# Fitting an antibody to the helical surface of RPB4

The antibody Fv studied here covers a mostly helical surface of human RPB4, a subunit of RNA polymerase II. Small hydrophobic patches lie there among charged and polar side chains.

Target sequence: MAAGGSDPRAGDVEEDASQLIFPKEFETAETLLNSEVHMLLEHRKQQNESAEDEQELSEVFMKTLNYTARFSRFKNRETIASVRSLLLQKKLHKFELACLANLCPETAEESKALIPSLEGRFEDEELQQILDDIQTKRSFQY

Starting antibody: VH: QVQLQESGPGLVKPSQTLSLTCSFSGFSFNFLLDTIGWIRQPSGKGLEWLAHIDSFDEKYYNPSLKSRLTISKDTSKNQVSLKITSVTAADTAVYFCAHMNFIALPFDYWGQGTLVTVSS VL: DIQMTQSTSSLSASVGDRVTITCRASQSVGIFLNWYQQKPGKAVKLLIYYASVLKSGVPSRFSGSGSGTDYTLTISSLQQEDFATYFCQQGYSYPWTFGQGTKLEIK

Here is the predicted structure of the unmutated complex.
């Protein structure tokens, strides 16, 4: 028994997203939606373009901007905030909230397949109503 | 636990520059959404947002005061500073620093405030 | 600039009362309406954000509602520690602006 911490198993097996078990650092971290990341990076890009000494944006920055653009489910700040407000009023872990908002599953069955921690915590009708409410908010942003 | 504490001169003469410092602790500071701002409250009056600075070092100023304000941060010291030039009696107020989260856009944690009096 | 108006500057109530504080915006601020509590000598506390979402650690007797331009903060059963000044604030568009405050006096 390696009391000095050289046992690789002592710290490796604490994560299990299906059981909502995360590293301690996750407990204090914010979980961002792809739409929120995109909005932040787009704002930063626009500020850089209008600056007197426009700076070259990194390859990682641009790849992240493009990725989040492709996978953003919500177009504007008001829709993003409205979806967060809806979901914050449910008994969801912040990981589950981000997954639902990023993936936007169509059915309760799909959502439970993608996010196993939801199983047994919501009635299918309740979960379906949450998904339908998200879709309604998406439809009004056009 | 998030904590913020303001420090300032207490008394400043008219036409001088007021310098304020916000010292903060208690958040995991590598990201990205954390913003520190300054709000003031003249005696018996409402709150007025002055400025904030985000994790990308972008600075936002109240347009009515922008020409007199400079906000900066020193991440190595966990400090945000505000300077107000050419002060007058109208700048007498309690000055607060506060944490703001981009997602929610509210000032979710505030310092206790520091009184600054501008007097000849 | 978006003006935030709290039409009542001072309000008296007794412990146990239901209290409603109102806030009006000069234009729609949507969901971006926040409520704060200020007590003398203490840090300002956030109570409600996104118009209706209760900040963690805030007692459930506080609630927020409203949309568009008209918002309310409700305290369902007033307690002694609720003596304070309450401010609304819009986070919709710069500059961020606050209501003038409503001082709640217990008695």
């Amino acid at each position: 028994m390696a009391a000095g911490g050289s046992d690789p198993r002592a710290g490796d097996v604490e994560e299990d997203a299906s059981q909502l078990i995360f590293p301690k650092e996750f407990e204090t971290a914010e979980t961002l939606l792809n739409s929120e990341v995109h909005m932040l990076l787009e704002h930063r890009k626009q500020q850089n373009e209008s600056a007197e000494d426009e700076q070259e944006l990194s390859e990682v920055f641009m790849k992240t901007l493009n990725y989040t653009a492709r996978f953003s489910r919500f177009k504007n700040r008001e829709t993003i905030a409205s979806v967060r407000s809806l979901l914050l009023q449910k008994k969801l872990h912040k990981f589950e909230l981000a997954c639902l908002a990023n993936l936007c599953p169509e059915t309760a069955e799909e959502s439970k397949a993608l996010i196993p921690s939801l199983e047994g915590r919501f009635e299918d009708e309740e979960l379906q109503q949450i998904l339908d409410d998200i879709q309604t908010k998406r439809s009004f942003q056009y | 636990q998030v904590q913020l504490q303001e420090s300032g001169p207490g008394l400043v003469k008219p036409s001088q520059t007021l310098s304020l410092t916000c010292s903060f602790s208690g958040f995991s500071f590598n990201f990205l959404l954390d913003t520190i701002g300054w709000i003031r409250q003249p005696s018996g009056k409402g709150l007025e947002w002055l400025a904030h600075i985000d994790s990308f070092d972008e600075k936002y100023y109240n347009p009515s005061l922008k020409s007199r304000l400079t906000i900066s941060k020193d991440t190595s010291k966990n400090q945000v500073s505000l300077k107000i030039t050419s002060v007058t009696a109208a700048d007498t107020a309690v000055y607060f620093c506060a944490h703001m989260n981009f997602i929610a856009l509210p000032f979710d944690y505030w310092g206790q405030g520091t009184l600054v009096t501008v007097s000849s | 600039d978006i003006q935030m108006t709290q039409s009542t500057s001072s309000l008296s109530a007794s412990v146990g009362d239901r209290v409603t504080i109102t806030c009006r915006a000069s234009q729609s601020v949507g969901i971006f309406l926040n409520w704060y509590q200020q007590k003398p000598g203490k840090a300002v506390k956030l109570l409600i954000y996104y118009a209706s979402v209760l900040k963690s650690g805030v007692p459930s007797r506080f609630s927020g509602s409203g949309s568009g331009t008209d918002y309310t903060l409700t305290i369902s059963s007033l307690q002694q520690e609720d003596f304070a000044t309450y401010f609304c604030q819009q986070g919709y568009s710069y500059p961020w602006t606050f209501g003038q405050g409503t001082k709640l006096e217990i008695k």

All structures and outcomes below are predicted rather than measured, and real binding may differ. Numbering runs sequentially along each chain, and antibody residues are marked heavy or light.

At the start, the heavy chain covers target loop residues E30 and L32 and the helix from M39 to Q47, and also reaches R84. The light chain lies along the target helix from R77 to Q89. Each step mutates the best design so far, called the reference.

## The light chain and the R77–Q89 helix

Step 1 combines heavy D54E with light I31V/S52A. Heavy D54 has no stable target contact, light I31 rests on target A81 and S82, and light S52 hydrogen-bonds to Q89.

The design ranks higher and becomes the reference. Light V31 adds target S85 to its contacts, while light A52 only grazes Q89 and heavy E54 brushes H43. Hydrogen bonds appear between heavy E58 and target H43 and, through backbone, between light Y50 and S85. The smaller light side chains may let the loops settle against the helix, though no mutation is tested alone.

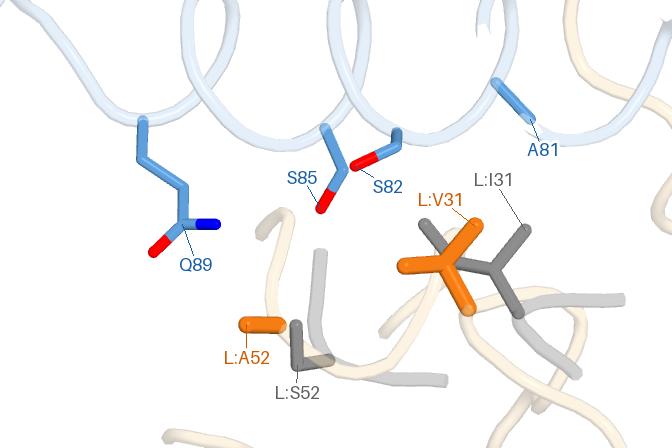
Light I31V/S52A beside target A81, S82, S85 and Q89, with old side chains gray, new ones orange and target residues blue. Throughout, dashed lines are the polar contacts of just the one model drawn; the discussion ignores those that don't recur across predictions.

Step 2 tries light Y49L/V53Y. Framework residue Y49 lies against target L88, and V53 in CDR-L2 touches both S85 and L88.

Predicted binding is greatly reduced, and the reference stays. The antibody can no longer be placed reliably, so its new contacts are unknown. Removing one aromatic ring and adding another at a compact position plausibly spoils the fit around target L88.

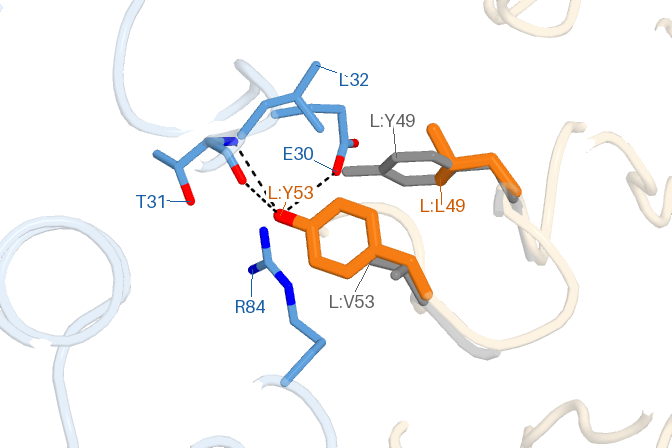
Light Y49L/V53Y, with the previous antibody overlaid on the new pose and target E30, T31, L32 and R84 drawn.

Step 3 makes the single mutation light Y94L, at a CDR-L3 position with no lasting target contact.

This variant ranks better and is carried forward. The leucine does not engage the target either. Elsewhere, heavy E54 now lies against target H43 and hydrogen-bonds to H43 and Q47, while heavy E58 loses its bond to H43 and light Y49 leaves L88. The benefit seems indirect, perhaps because a smaller side chain lets the neighboring heavy loop shift.

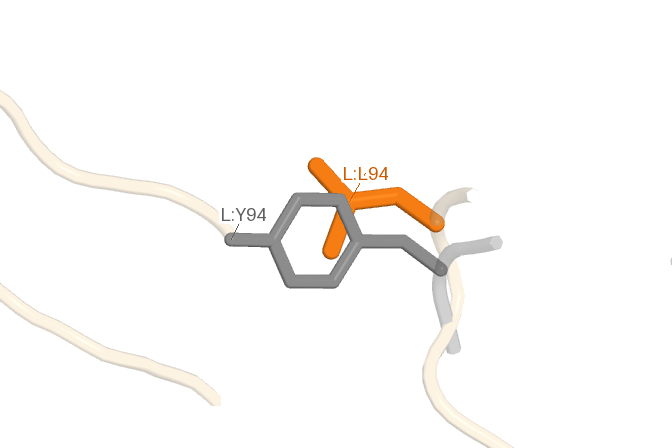
Light Y94L, with no target residue near enough to draw.

## Contacts along both helices

Step 4 introduces heavy T35E/E58V and light G91S. Heavy T35 makes no regular contact, heavy E58 leans on target Q47, and light G91 has a backbone hydrogen bond with R77.

Predicted binding improves slightly, and all three mutations are kept. Heavy V58 still meets Q47, light S91 retains the backbone bond, and heavy E35 stays off the target. These unchanged contacts do not explain the small gain.

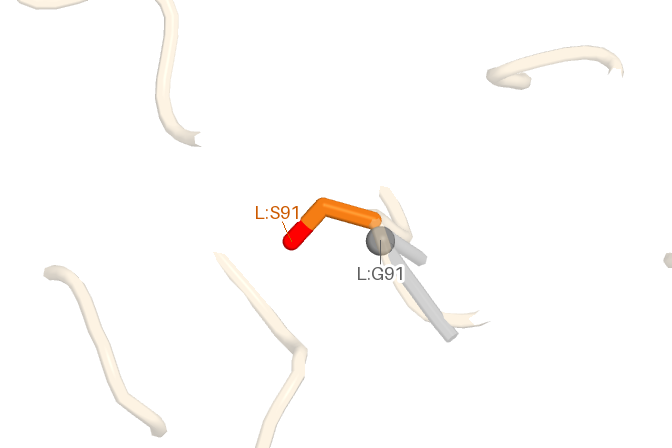
Light G91S, shown without any target residue.

In step 5, the mutations are heavy L32Q/V58Y and light Y50W. In the reference, heavy L32 sits against target L40 and R44, and heavy V58 against Q47. Light Y50 spans A81, R84, S85 and L88, with a backbone bond to S85.

The result ranks far lower and is dropped. Light W50 and heavy Y58 keep their predecessors' contacts, but heavy Q32 loses L40 and only skims R44. Heavy I103 also leaves L40, light V31 leaves S85, and light S91 loses its bond to R77. New bonds from heavy S55 to R44 and heavy F102 to R77 do not compensate. Lost hydrophobic cover on target L40 is one likely cause, although the larger rings may also disturb the fit.

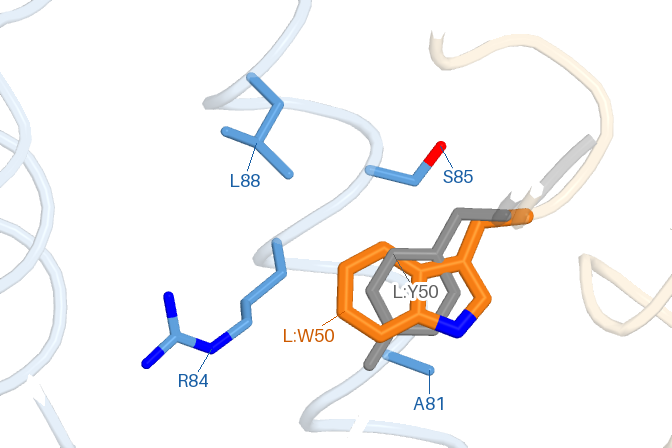
Light Y50W with target A81, R84, S85 and L88.

Step 6 tests heavy F56D/L105T. F56 in CDR-H2 lies on target R44, while L105 in CDR-H3 just reaches R77.

By the model, this design is more likely to bind, and it becomes the reference. Heavy D56 still contacts R44, and heavy T105 remains at the fringe of R77. An acidic side chain and a small polar one may suit these positively charged arginines better than hydrophobic groups do, but this step cannot separate their effects.

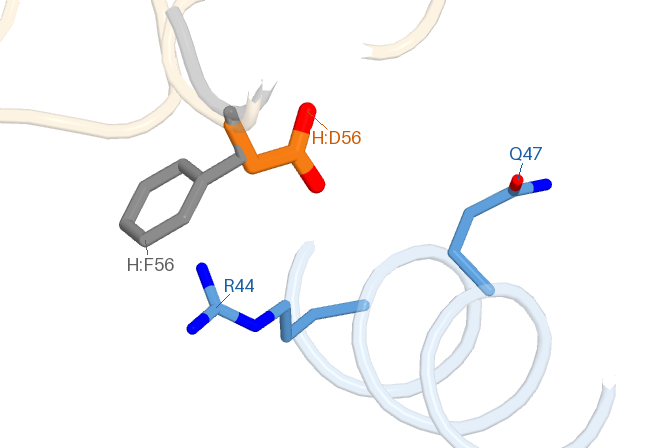
Heavy F56D with target R44 and Q47.

## The E30 loop and the patch around A81

Step 7 brings in heavy N30T/N101H/T105I. Heavy N30 has no consistent contact, and heavy N101 and T105 lightly touch target E30 and R77, respectively.

It ranks worse, leaving the reference in place. Heavy H101 rests against E30 and hydrogen-bonds to it, but neither heavy T30 nor I105 holds the target. Heavy L32 and F102 gain contacts, while heavy L33 leaves L40, heavy V58 leaves Q47, and heavy E54 loses its bond to H43. Those losses, along with removal of the hydroxyl near R77, may outweigh the new bond.

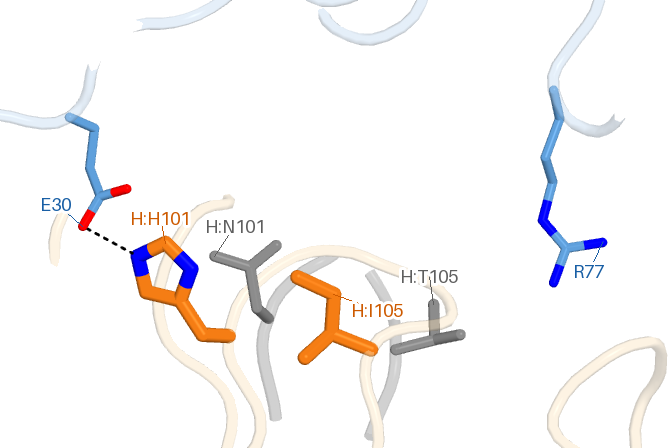
Heavy N101H/T105I with target E30 and R77.

Step 8 applies light V31N/F32W/A52Q. Light V31 covers target A81, S82 and S85, light F32 covers R77, E78 and A81, and light A52 grazes Q89.

The design is much less likely to bind, by the model, and is set aside. No dependable pose emerges. Target A81 offers only a methyl group, so its partners must approach closely, and a polar amide beside a bulkier ring may fit poorly there.

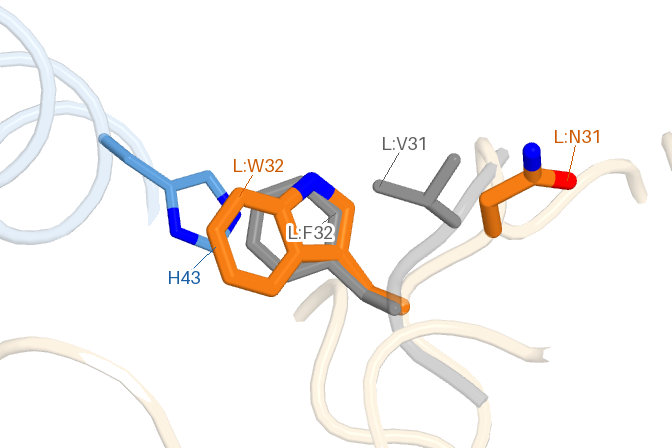
Light V31N/F32W and target H43, with the previous antibody superimposed on the new pose.

Step 9 makes heavy F29L/D34N/N101H. Neither CDR-H1 residue contacts the target steadily, and heavy N101 has only a marginal contact with target E30.

The variant ranks slightly higher and takes over as the reference. Heavy H101 again hydrogen-bonds to E30, while heavy L29 and N34 stay off the target. Histidine can donate a hydrogen bond to a carboxylate, which may help here. Step 7 shows, however, that this bond does not guarantee a gain, and the CDR-H1 mutations could contribute indirectly.

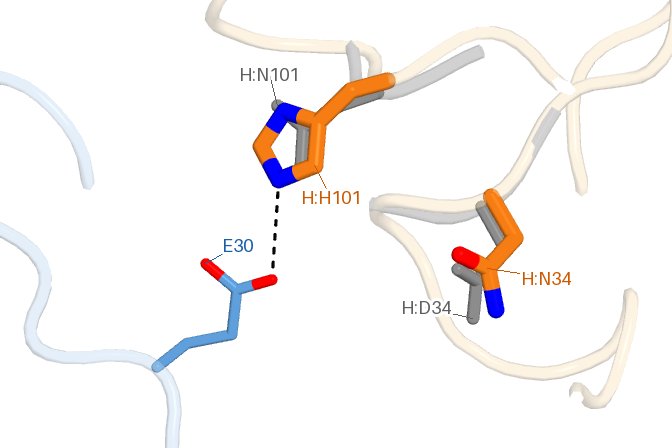
Heavy D34N/N101H with target E30.

Step 10 uses light V31I/A52S/W96Y, restoring two starting residues. Light V31 touches target A81, S82 and S85, while light A52 and W96 brush Q89 and R77, respectively.

Predicted binding is reduced, so none of these is kept. Light S52 regains its bond to Q89, but light I31 misses S85 and light Y96 has no stable contact. Across the interface, heavy L33 loses target E30 and L32, and heavy D56 loses R44. As in step 1, the Q89 bond seems to matter less than how the whole antibody sits.

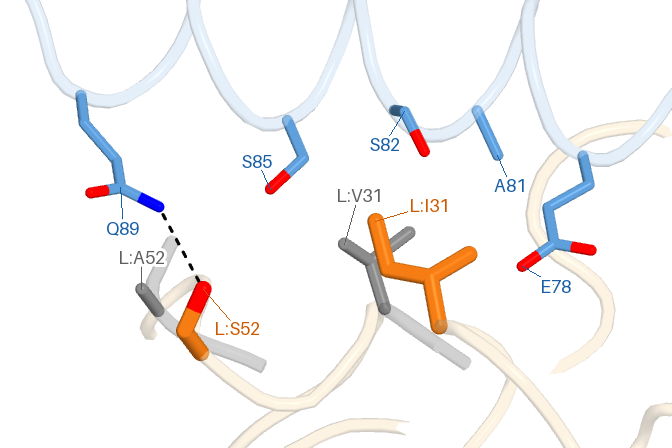
Light V31I/A52S with target E78, A81, S82, S85 and Q89.

For step 11, the mutations are light V31I/F32E/Y50H. All three old residues meet target A81, and together they cover the helix from R77 to L88.

This design ranks far worse, and the reference holds. Its pose is too uncertain to read contacts from. Replacing both large rings probably removes much of the packing surface, and light E32 could also be repelled by target E78.

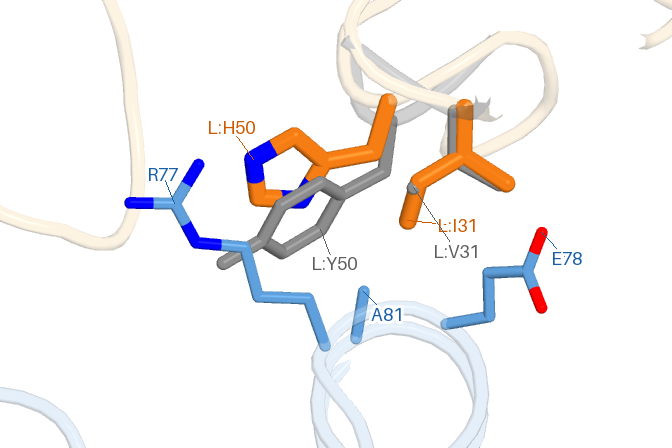
Light V31I/Y50H and target R77, E78 and A81, with the previous antibody overlaid on the new pose.

## The surfaces around H43 and R77

Step 12 pairs heavy F102S/I103F with light V53M. Heavy F102 currently rests on target L40 and H43, heavy I103 on E36 and M39, and light V53 on S85 and L88.

Predicted binding falls sharply, and the mutations are discarded. The antibody adopts a different pose: heavy S102 hydrogen-bonds to target R44, heavy F103 meets V37, L41 and T64, and light M53 meets L32, E36 and R84. The original hydrophobic tip of CDR-H3 may help fix the orientation, though the light mutation could share responsibility.

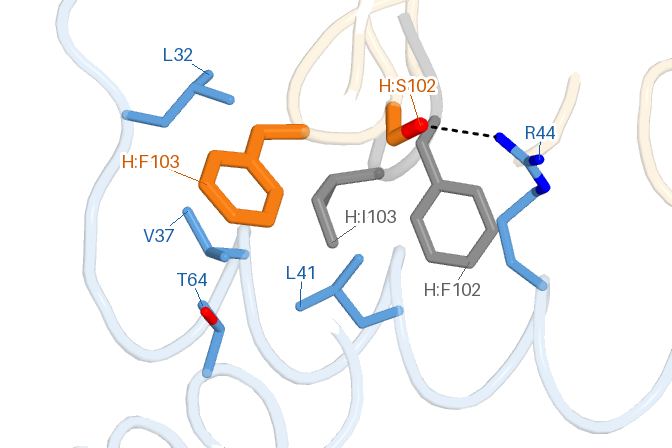
Heavy F102S/I103F and target L32, V37, L41, R44 and T64, with the previous antibody superimposed on the new pose.

Step 13 is the single reversion heavy T105L. In the current reference, the threonine hydrogen-bonds to target R77.

The reversion ranks lower, so threonine stays. Leucine has no hydroxyl and makes only glancing contact with R77. This isolates a preference for threonine over leucine, probably because it offers the arginine a polar partner, in agreement with steps 6 and 7.

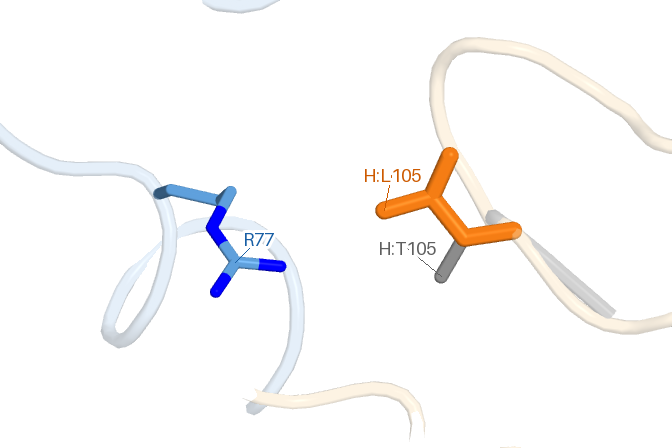
Heavy T105L with target R77.

Step 14 joins heavy E54D/D56F to light F32L. Heavy E54 lies against target H43 and hydrogen-bonds to it, heavy D56 touches R44, and light F32 spans R77, E78 and A81.

The design ranks slightly worse and is not adopted. Heavy D54 keeps the hydrogen bond, and heavy F56 contacts H43 and R44. Light L32 misses E78, light V31 loses S82, and heavy I103 trades M39 for L40. Heavy Y60 gains a bond to H43, and heavy H101 adds packing against E30. Thinner light-chain coverage and the lost charge near R44 may narrowly outweigh these gains.

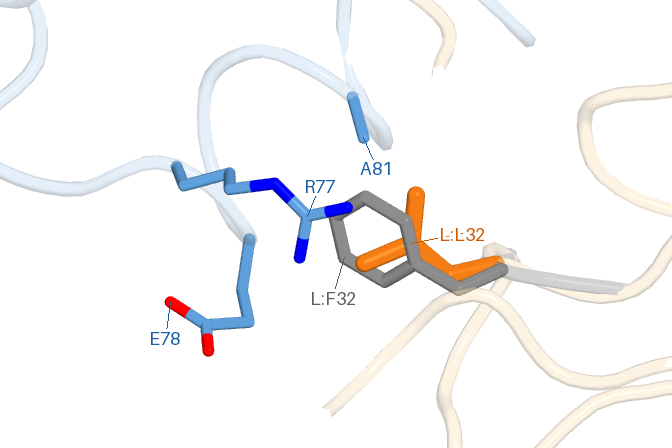
Light F32L with target R77, E78 and A81.

## What RPB4 wants from a binder

The best design is the one from step 9, which ranks far higher than the start and has a confidently predicted interface. It carries heavy F29L/D34N/T35E/D54E/F56D/E58V/N101H/L105T and light I31V/S52A/G91S/Y94L.

Final antibody: VH: QVQLQESGPGLVKPSQTLSLTCSFSGFSLNFLLNEIGWIRQPSGKGLEWLAHIESDDVKYYNPSLKSRLTISKDTSKNQVSLKITSVTAADTAVYFCAHMHFIATPFDYWGQGTLVTVSS VL: DIQMTQSTSSLSASVGDRVTITCRASQSVGVFLNWYQQKPGKAVKLLIYYAAVLKSGVPSRFSGSGSGTDYTLTISSLQQEDFATYFCQQSYSLPWTFGQGTKLEIK

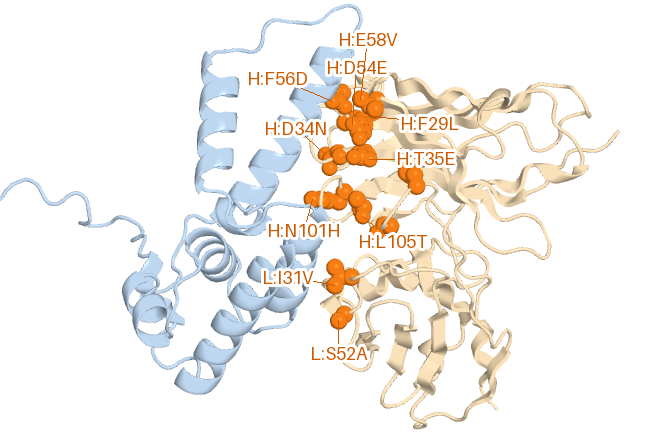
The whole final complex, with the target pale blue, the antibody pale orange and side chains that differ from the start as orange spheres.

The predictions favor close hydrophobic and aromatic packing on both helices. Light V31, F32 and Y50 surround target A81, and light Y49 and V53 cover L88. Heavy L32, F102 and I103 cover the patch around M39 and L40, while heavy L33 rests on the target loop.

Around these patches, they favor polar partners: heavy T105 and backbone bonds at light 91 and 92 for target R77, heavy H101 for E30, and acidic residues at heavy 54 and 56 for H43 and R44. Only heavy T105 and the indirectly acting light L94 are supported by single mutations, so the other preferences are more tentative.

The predictions disfavor combinations that make the packing residues polar or bulkier, as well as a purely hydrophobic side chain at heavy 105. An extra hydrogen bond at the rim, such as the one to target Q89, is not expected to repay packing lost elsewhere.